# Minibinder designs against an XRE family transcriptional regulator

The target is an XRE family transcriptional regulator from Micrococcales.

Target sequence: MESATRDRVFRDTTRMNIHDLVRELNANVGATVVQTMAGSKDRTSPHKWAKPDGPEPRPEVEARLRLGYRVWKTLEMTEGRNVALAWLLGANPQLEENLPVLYIQQQRTREVLGAAEAFVNDVHAA

Starting binder sequence: SVHDLPVLKPLIISMLENLKKVAEQVGNKKIKKKIEKALKMIKNPKSDPRDVIEELRQLVKMIKESPKYMKKLRSPENRGNLKLFLALKWKLAA

Computed backbone of the complex, before any changes:
Amino acid sequence: MESATRDRVFRDTTRMNIHDLVRELNANVGATVVQTMAGSKDRTSPHKWAKPDGPEPRPEVEARLRLGYRVWKTLEMTEGRNVALAWLLGANPQLEENLPVLYIQQQRTREVLGAAEAFVNDVHAA
Amino acid sequence: SVHDLPVLKPLIISMLENLKKVAEQVGNKKIKKKIEKALKMIKNPKSDPRDVIEELRQLVKMIKESPKYMKKLRSPENRGNLKLFLALKWKLAA
């Protein structure tokens, strides 16, 4: 069950137009969070990327955004918008310096997706 | 943590409103009054963020030390409330 759901989220994420993906992210987690996921120093970038005819993010930025969307969707599908946002912004109780949005920025894919999956399966550190 | 308070404010308010409903369900007037104070403080733009965070920390401790309240919060109908509480309490740990 979890594997099939995870595979579907992955497929949907890789097929989405990047501009649509960023538009949806902005609407759900806010442009500031999207900027952080992307590692962008330009606060206007998430709005530019969200436009259908806007600039394309660089390949490494696009990978970050697609990972961020995958993490978001994994959490949101089970927990809903508010819990997913709170989790993304939370200080990690397992590691003092490991914020989920920073793991996304660093493309620590297995670690952040594993943590998100553990949370949605009610596996909590405390 | 105080730096994140403006971004987290709507989520914390939502959590507090849900936690107040749980307090009413178990009849815990002490926790309900603490939540009402926290709501007043966080909605007041003149409140010192450090005071708001400390009030929330005291509330989290009071809830965790209340077995009847925690039992109700952990019930299946409150799963979403529990998950929001767990996600946000990590932010309040300092």

All structures and outcomes described here are computed predictions, not laboratory measurements.

## 1. K83R

What happens when Lys83, in helix 5 of the starting binder, becomes arginine?

Result: K83R comes out behind in the prediction. The lysine forms salt bridges with target Glu79 and Asp122, hydrogen bonds to His124 and the Phe119 backbone, and lies against Val83. The variant cannot be placed reliably. Arginine keeps the charge, so its bulkier tip may be what fits poorly.

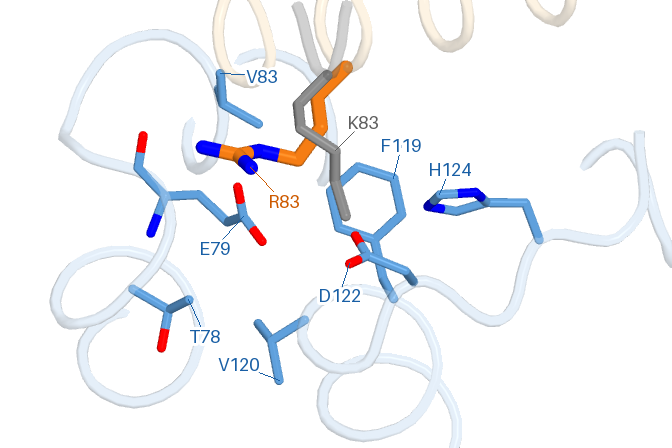
K83R overlaid on the baseline pose near target Glu79, Phe119 and Asp122, with the old side chain gray, the new one orange and target residues blue. In every panel, a dashed line is a polar contact in that particular model; the text follows the consensus of the predictions, so the two can differ.

## 2. L8P

How does proline fare in place of Leu8, in the binder's helix 1?

Result: L8P is expected to hurt. Leu8 rests against target Leu89, while the variant's position is uncertain. Proline lacks a backbone amide hydrogen and restricts the chain's shape, so it may distort this helix.

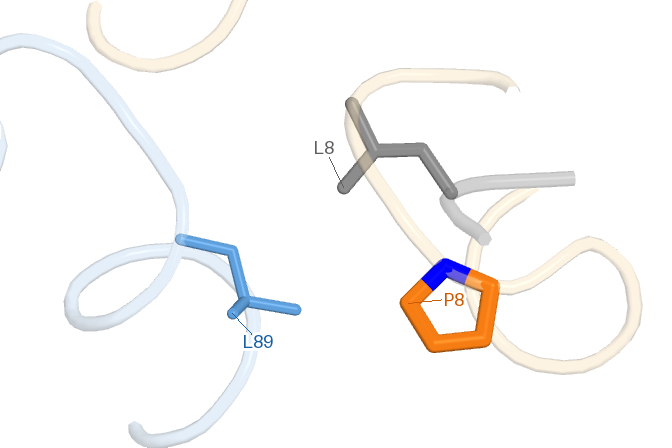
L8P beside target Leu89.

## 3. R79Y

What follows from replacing Arg79, in the binder's helix 5, with tyrosine?

Result: The prediction puts R79Y behind the baseline. Arg79 pairs with the target's acidic Glu79 and Asp122 and hydrogen bonds to the Val120 backbone. No dependable arrangement emerges for the variant, but a neutral tyrosine cannot form salt bridges, which probably explains the loss.

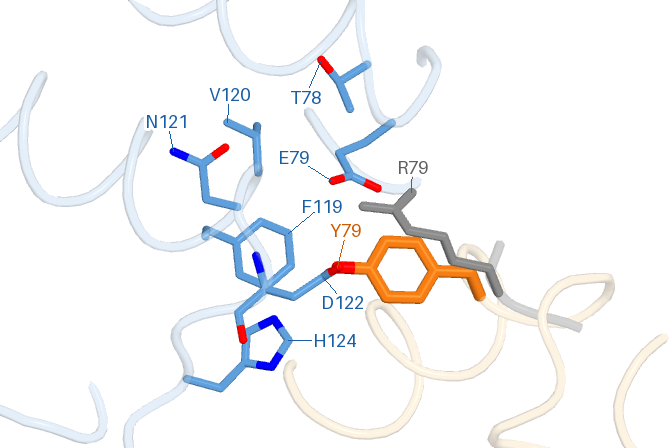
R79Y overlaid on the baseline pose near target Glu79, Val120 and Asp122.

## 4. K91F

How does the design respond to phenylalanine at binder position 91, in helix 5?

Result: K91F comes out far ahead in the prediction and becomes the baseline. Lys91 hydrogen bonds to the backbone of target Leu89 and touches Gly90, whereas Phe91 packs against Leu89. A hydrophobic side chain seems to suit this nonpolar patch much better than a charged one, even at the cost of a hydrogen bond.

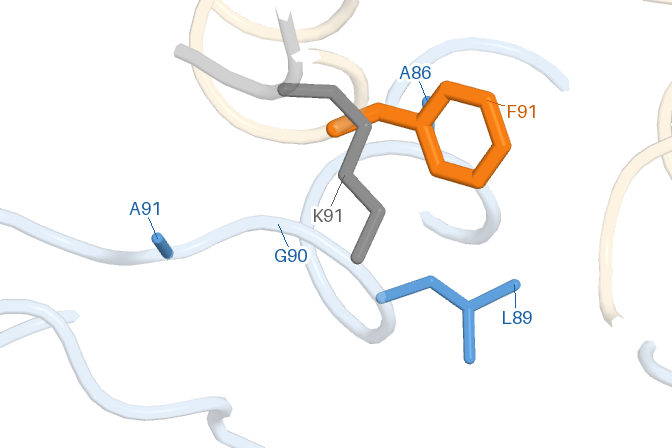
K91F with target Ala86, Leu89, Gly90 and Ala91.

## 5. L8A

With Phe91 in place, what does shortening binder Leu8 to alanine do?

Result: L8A is predicted to make little difference and is not kept. In this baseline Leu8 leans on target Leu85, while Ala8 has no consistent contact with the target. That packing appears dispensable, suggesting that proline's earlier cost comes from its effect on the backbone.

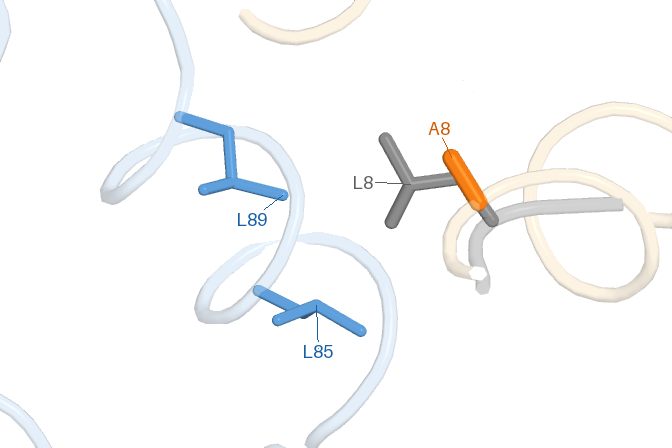
L8A near target Leu85 and Leu89.

## 6. L8V

How does valine compare with leucine at the same binder position?

Result: L8V comes out about level in the prediction, so Leu8 stays. Valine preserves the contact with target Leu85, and binder Ser14 gains a hydrogen bond to target Asn82. An added contact does not necessarily make a better design.

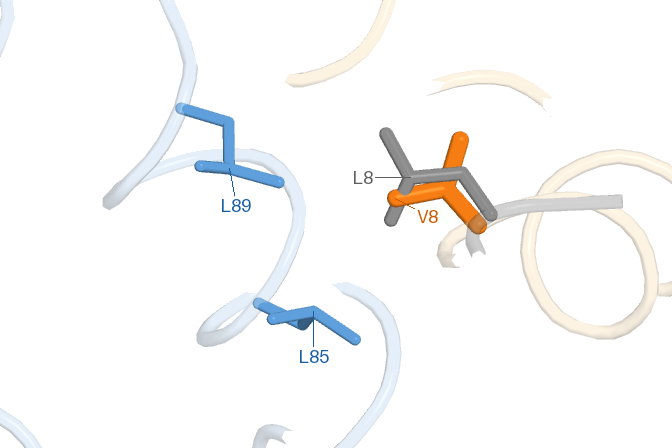
L8V near target Leu85 and Leu89.

## 7. K83E

What is the effect of glutamate in place of binder Lys83?

Result: K83E is expected to hurt greatly. The lysine's salt bridges to target Glu79 and Asp122 depend on its positive charge. Glutamate would probably repel these acidic residues, though the modelled complex is too uncertain to show it.

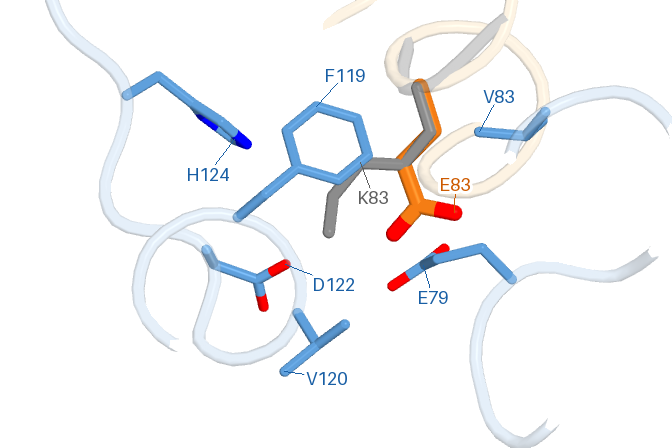
K83E overlaid on the baseline pose near target Glu79, Asp122 and His124.

## 8. K83V

Where does the design land with valine at binder position 83?

Result: K83V falls far behind in the prediction, with no trustworthy placement on the target. Valine is short and nonpolar, so it presumably gives up the salt bridges to target Glu79 and Asp122 and the hydrogen bond to the Phe119 backbone.

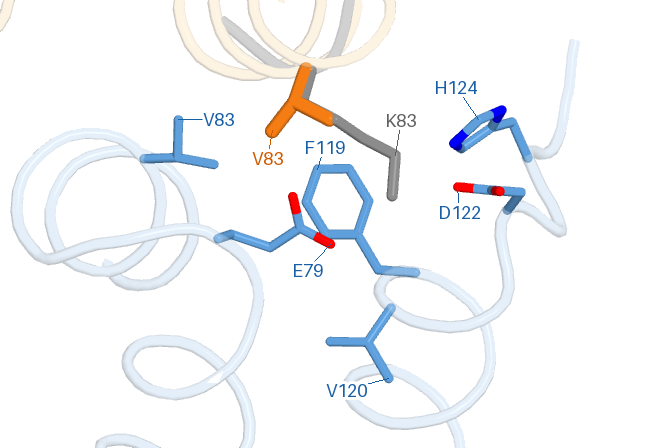
K83V overlaid on the baseline pose near target Glu79, Val83, Phe119 and Asp122.

## 9. L8F

What does an aromatic ring do at binder position 8?

Result: L8F leaves the prediction about unchanged and is not carried forward. Phe8 keeps the contact with target Leu85 and also reaches Leu89, while binder Asp4 loses its own contact with Leu89. With alanine, valine and phenylalanine all matching leucine, size seems to matter little here.

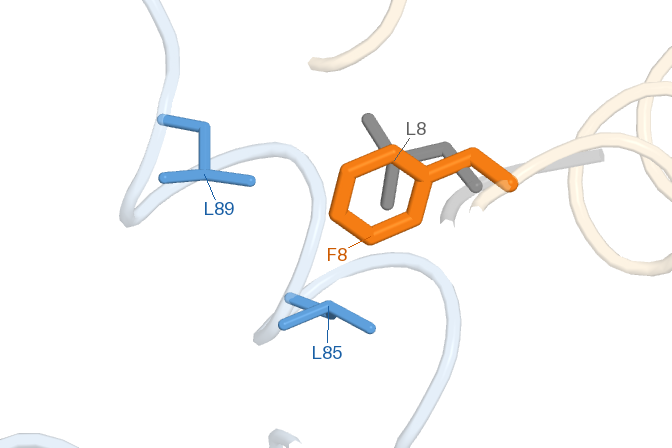
L8F near target Leu85 and Leu89.

## 10. W90N

What happens when Trp90, in the binder's helix 5, becomes asparagine?

Result: W90N comes out far behind in the prediction. The tryptophan nestles against target Trp87, Gly90, Pro93 and Phe119. Asn90 retains the backbone-to-backbone hydrogen bond with target Ala91 but touches only Gly90 and Ala91. Losing the broad aromatic packing is the likely cause.

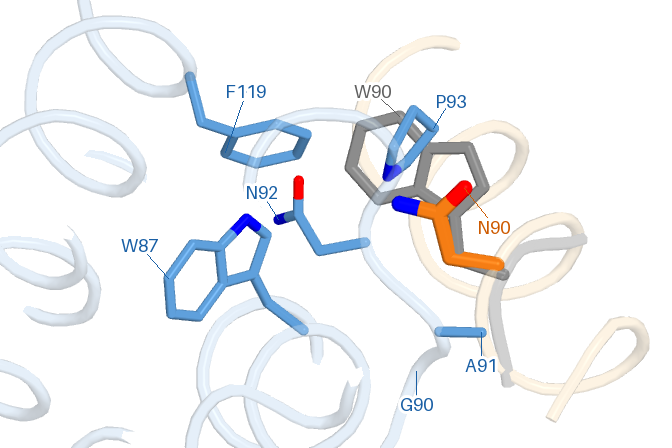
W90N among target Trp87, Gly90, Ala91, Pro93 and Phe119.

## 11. L11I

How does isoleucine fare in place of Leu11, in the binder's helix 1?

Result: L11I is expected to help and joins the baseline. Leu11 touches target Asn82, while Ile11 also meets Leu85. Elsewhere, binder Lys83 gains packing with target Val83 and a hydrogen bond to His124, binder Trp90 reaches target Asn92, and binder Ala94 leaves target Gly90. Branching nearer the backbone may seat the binder more snugly.

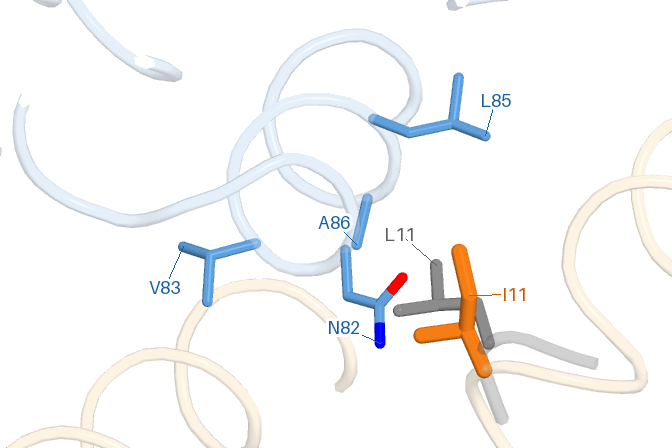
L11I with target Asn82, Val83, Leu85 and Ala86.

## 12. L88V

What comes of changing Leu88, in the binder's helix 5, to valine?

Result: L88V comes out ahead in the prediction and is carried forward. Leu88 has no persistent target contact in the preceding baseline, and Val88 only grazes target Ala86. The contacts do not explain the gain.

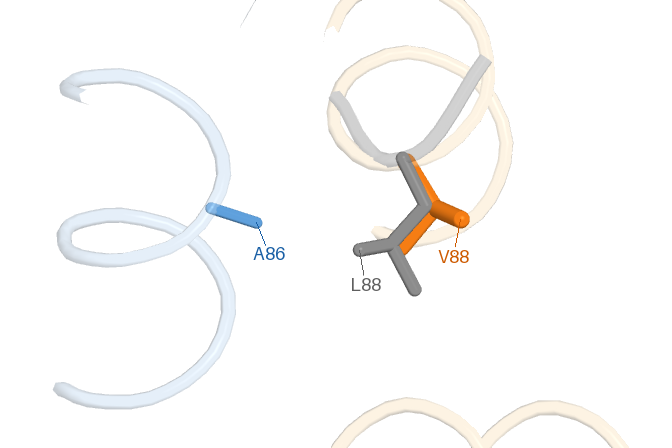
L88V beside target Ala86.

## 13. K83L

How does the new baseline respond to leucine at binder position 83?

Result: K83L is expected to hurt a great deal. Lys83 combines packing against target Val83, Phe119 and His124 with salt bridges and hydrogen bonds. Leucine could offer only the packing, which is apparently insufficient, although its actual contacts cannot be modelled with confidence.

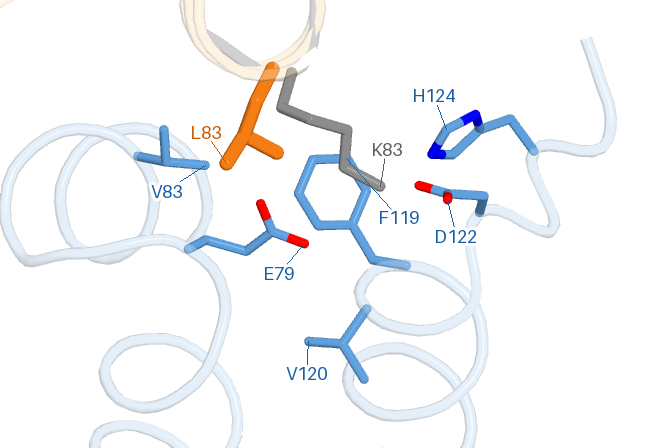
K83L overlaid on the baseline pose near target Glu79, Val83, Phe119 and His124.

## 14. W90V

What does valine do in place of binder Trp90?

Result: The prediction places W90V far behind. Val90 touches target Gly90, Ala91 and Pro93 but loses Trp87, Asn92, Phe119 and the backbone hydrogen bond to Ala91. Binder Lys83 and Leu86 also let go of target His124, with Leu86 shifting to target Ala125. As with asparagine, the side chain seems too small to replace the indole ring.

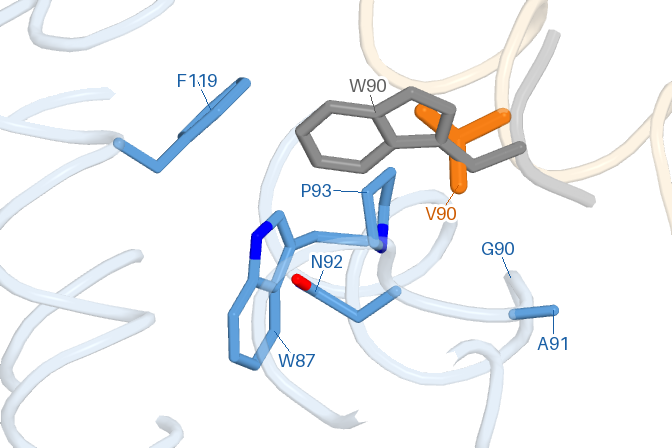
W90V among target Trp87, Gly90, Asn92, Pro93 and Phe119.

## 15. K83Q

How does glutamine compare with lysine at binder position 83?

Result: K83Q lands far behind in the prediction, and how it sits on the target is unclear. Glutamine can form hydrogen bonds but cannot reproduce the salt bridges to target Glu79 and Asp122. Together, the mutations here suggest that the site needs both lysine's charge and its slender shape.

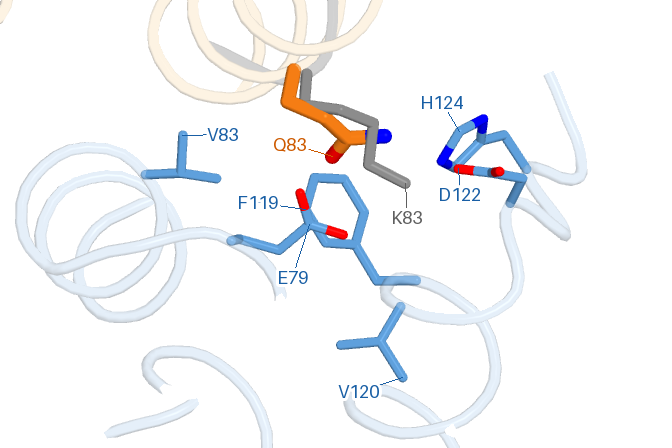
K83Q overlaid on the baseline pose near target Glu79, Phe119, Asp122 and His124.

## 16. F91V

What happens when binder Phe91 becomes valine?

Result: F91V roughly ties with the baseline in the prediction, so Phe91 remains. Val91 holds the contact with target Leu89 and adds Ala86, and binder Trp90 gains packing with target Ala91. Meanwhile, binder Asp4 loses target Leu89, and binder Leu8 loses target Leu85 and Ala86. Position 91 appears to need hydrophobic character but not necessarily a ring.

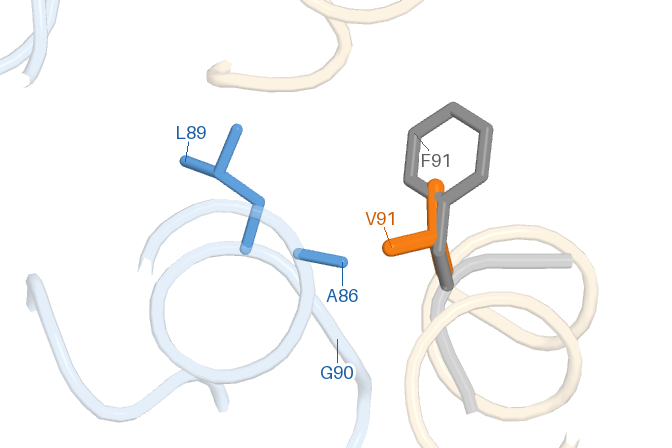
F91V with target Ala86, Leu89 and Gly90.

## The best design

The best design carries L11I+L88V+K91F and comes out far ahead of the start in the prediction, with a confidently modelled interface.

Final binder sequence: SVHDLPVLKPIIISMLENLKKVAEQVGNKKIKKKIEKALKMIKNPKSDPRDVIEELRQLVKMIKESPKYMKKLRSPENRGNLKLFLAVKWFLAA

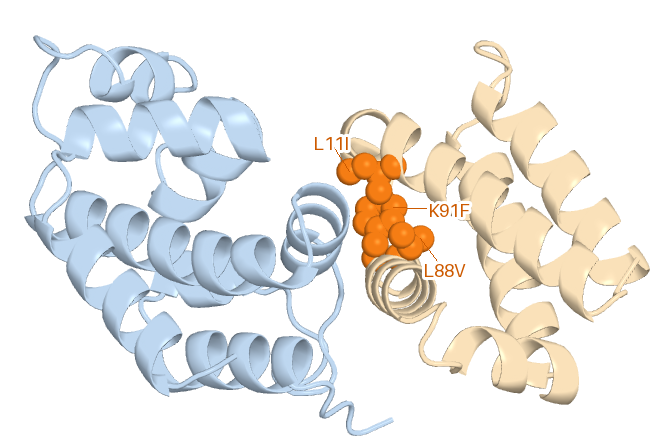
The whole final complex, with the target pale blue, the binder pale orange and side chains that differ from the start as orange spheres.

## What this target wants from a binder

The predictions favor an interface carried mainly by the binder's helix 5. Binder Arg79 and Lys83 supply positive charge to target Glu79 and Asp122, and binder Trp90 spreads a large aromatic surface across target Trp87, Pro93 and Phe119. Binder position 91 does best with a hydrophobic side chain, phenylalanine or valine, against target Leu89.

Elsewhere in the binder, the predictions prefer isoleucine at 11 and valine at 88 over leucine, while position 8 accepts nonpolar side chains from alanine to phenylalanine. They argue against proline at 8, tyrosine at 79, small side chains at 90, lysine at 91 and every replacement tried for Lys83, even arginine.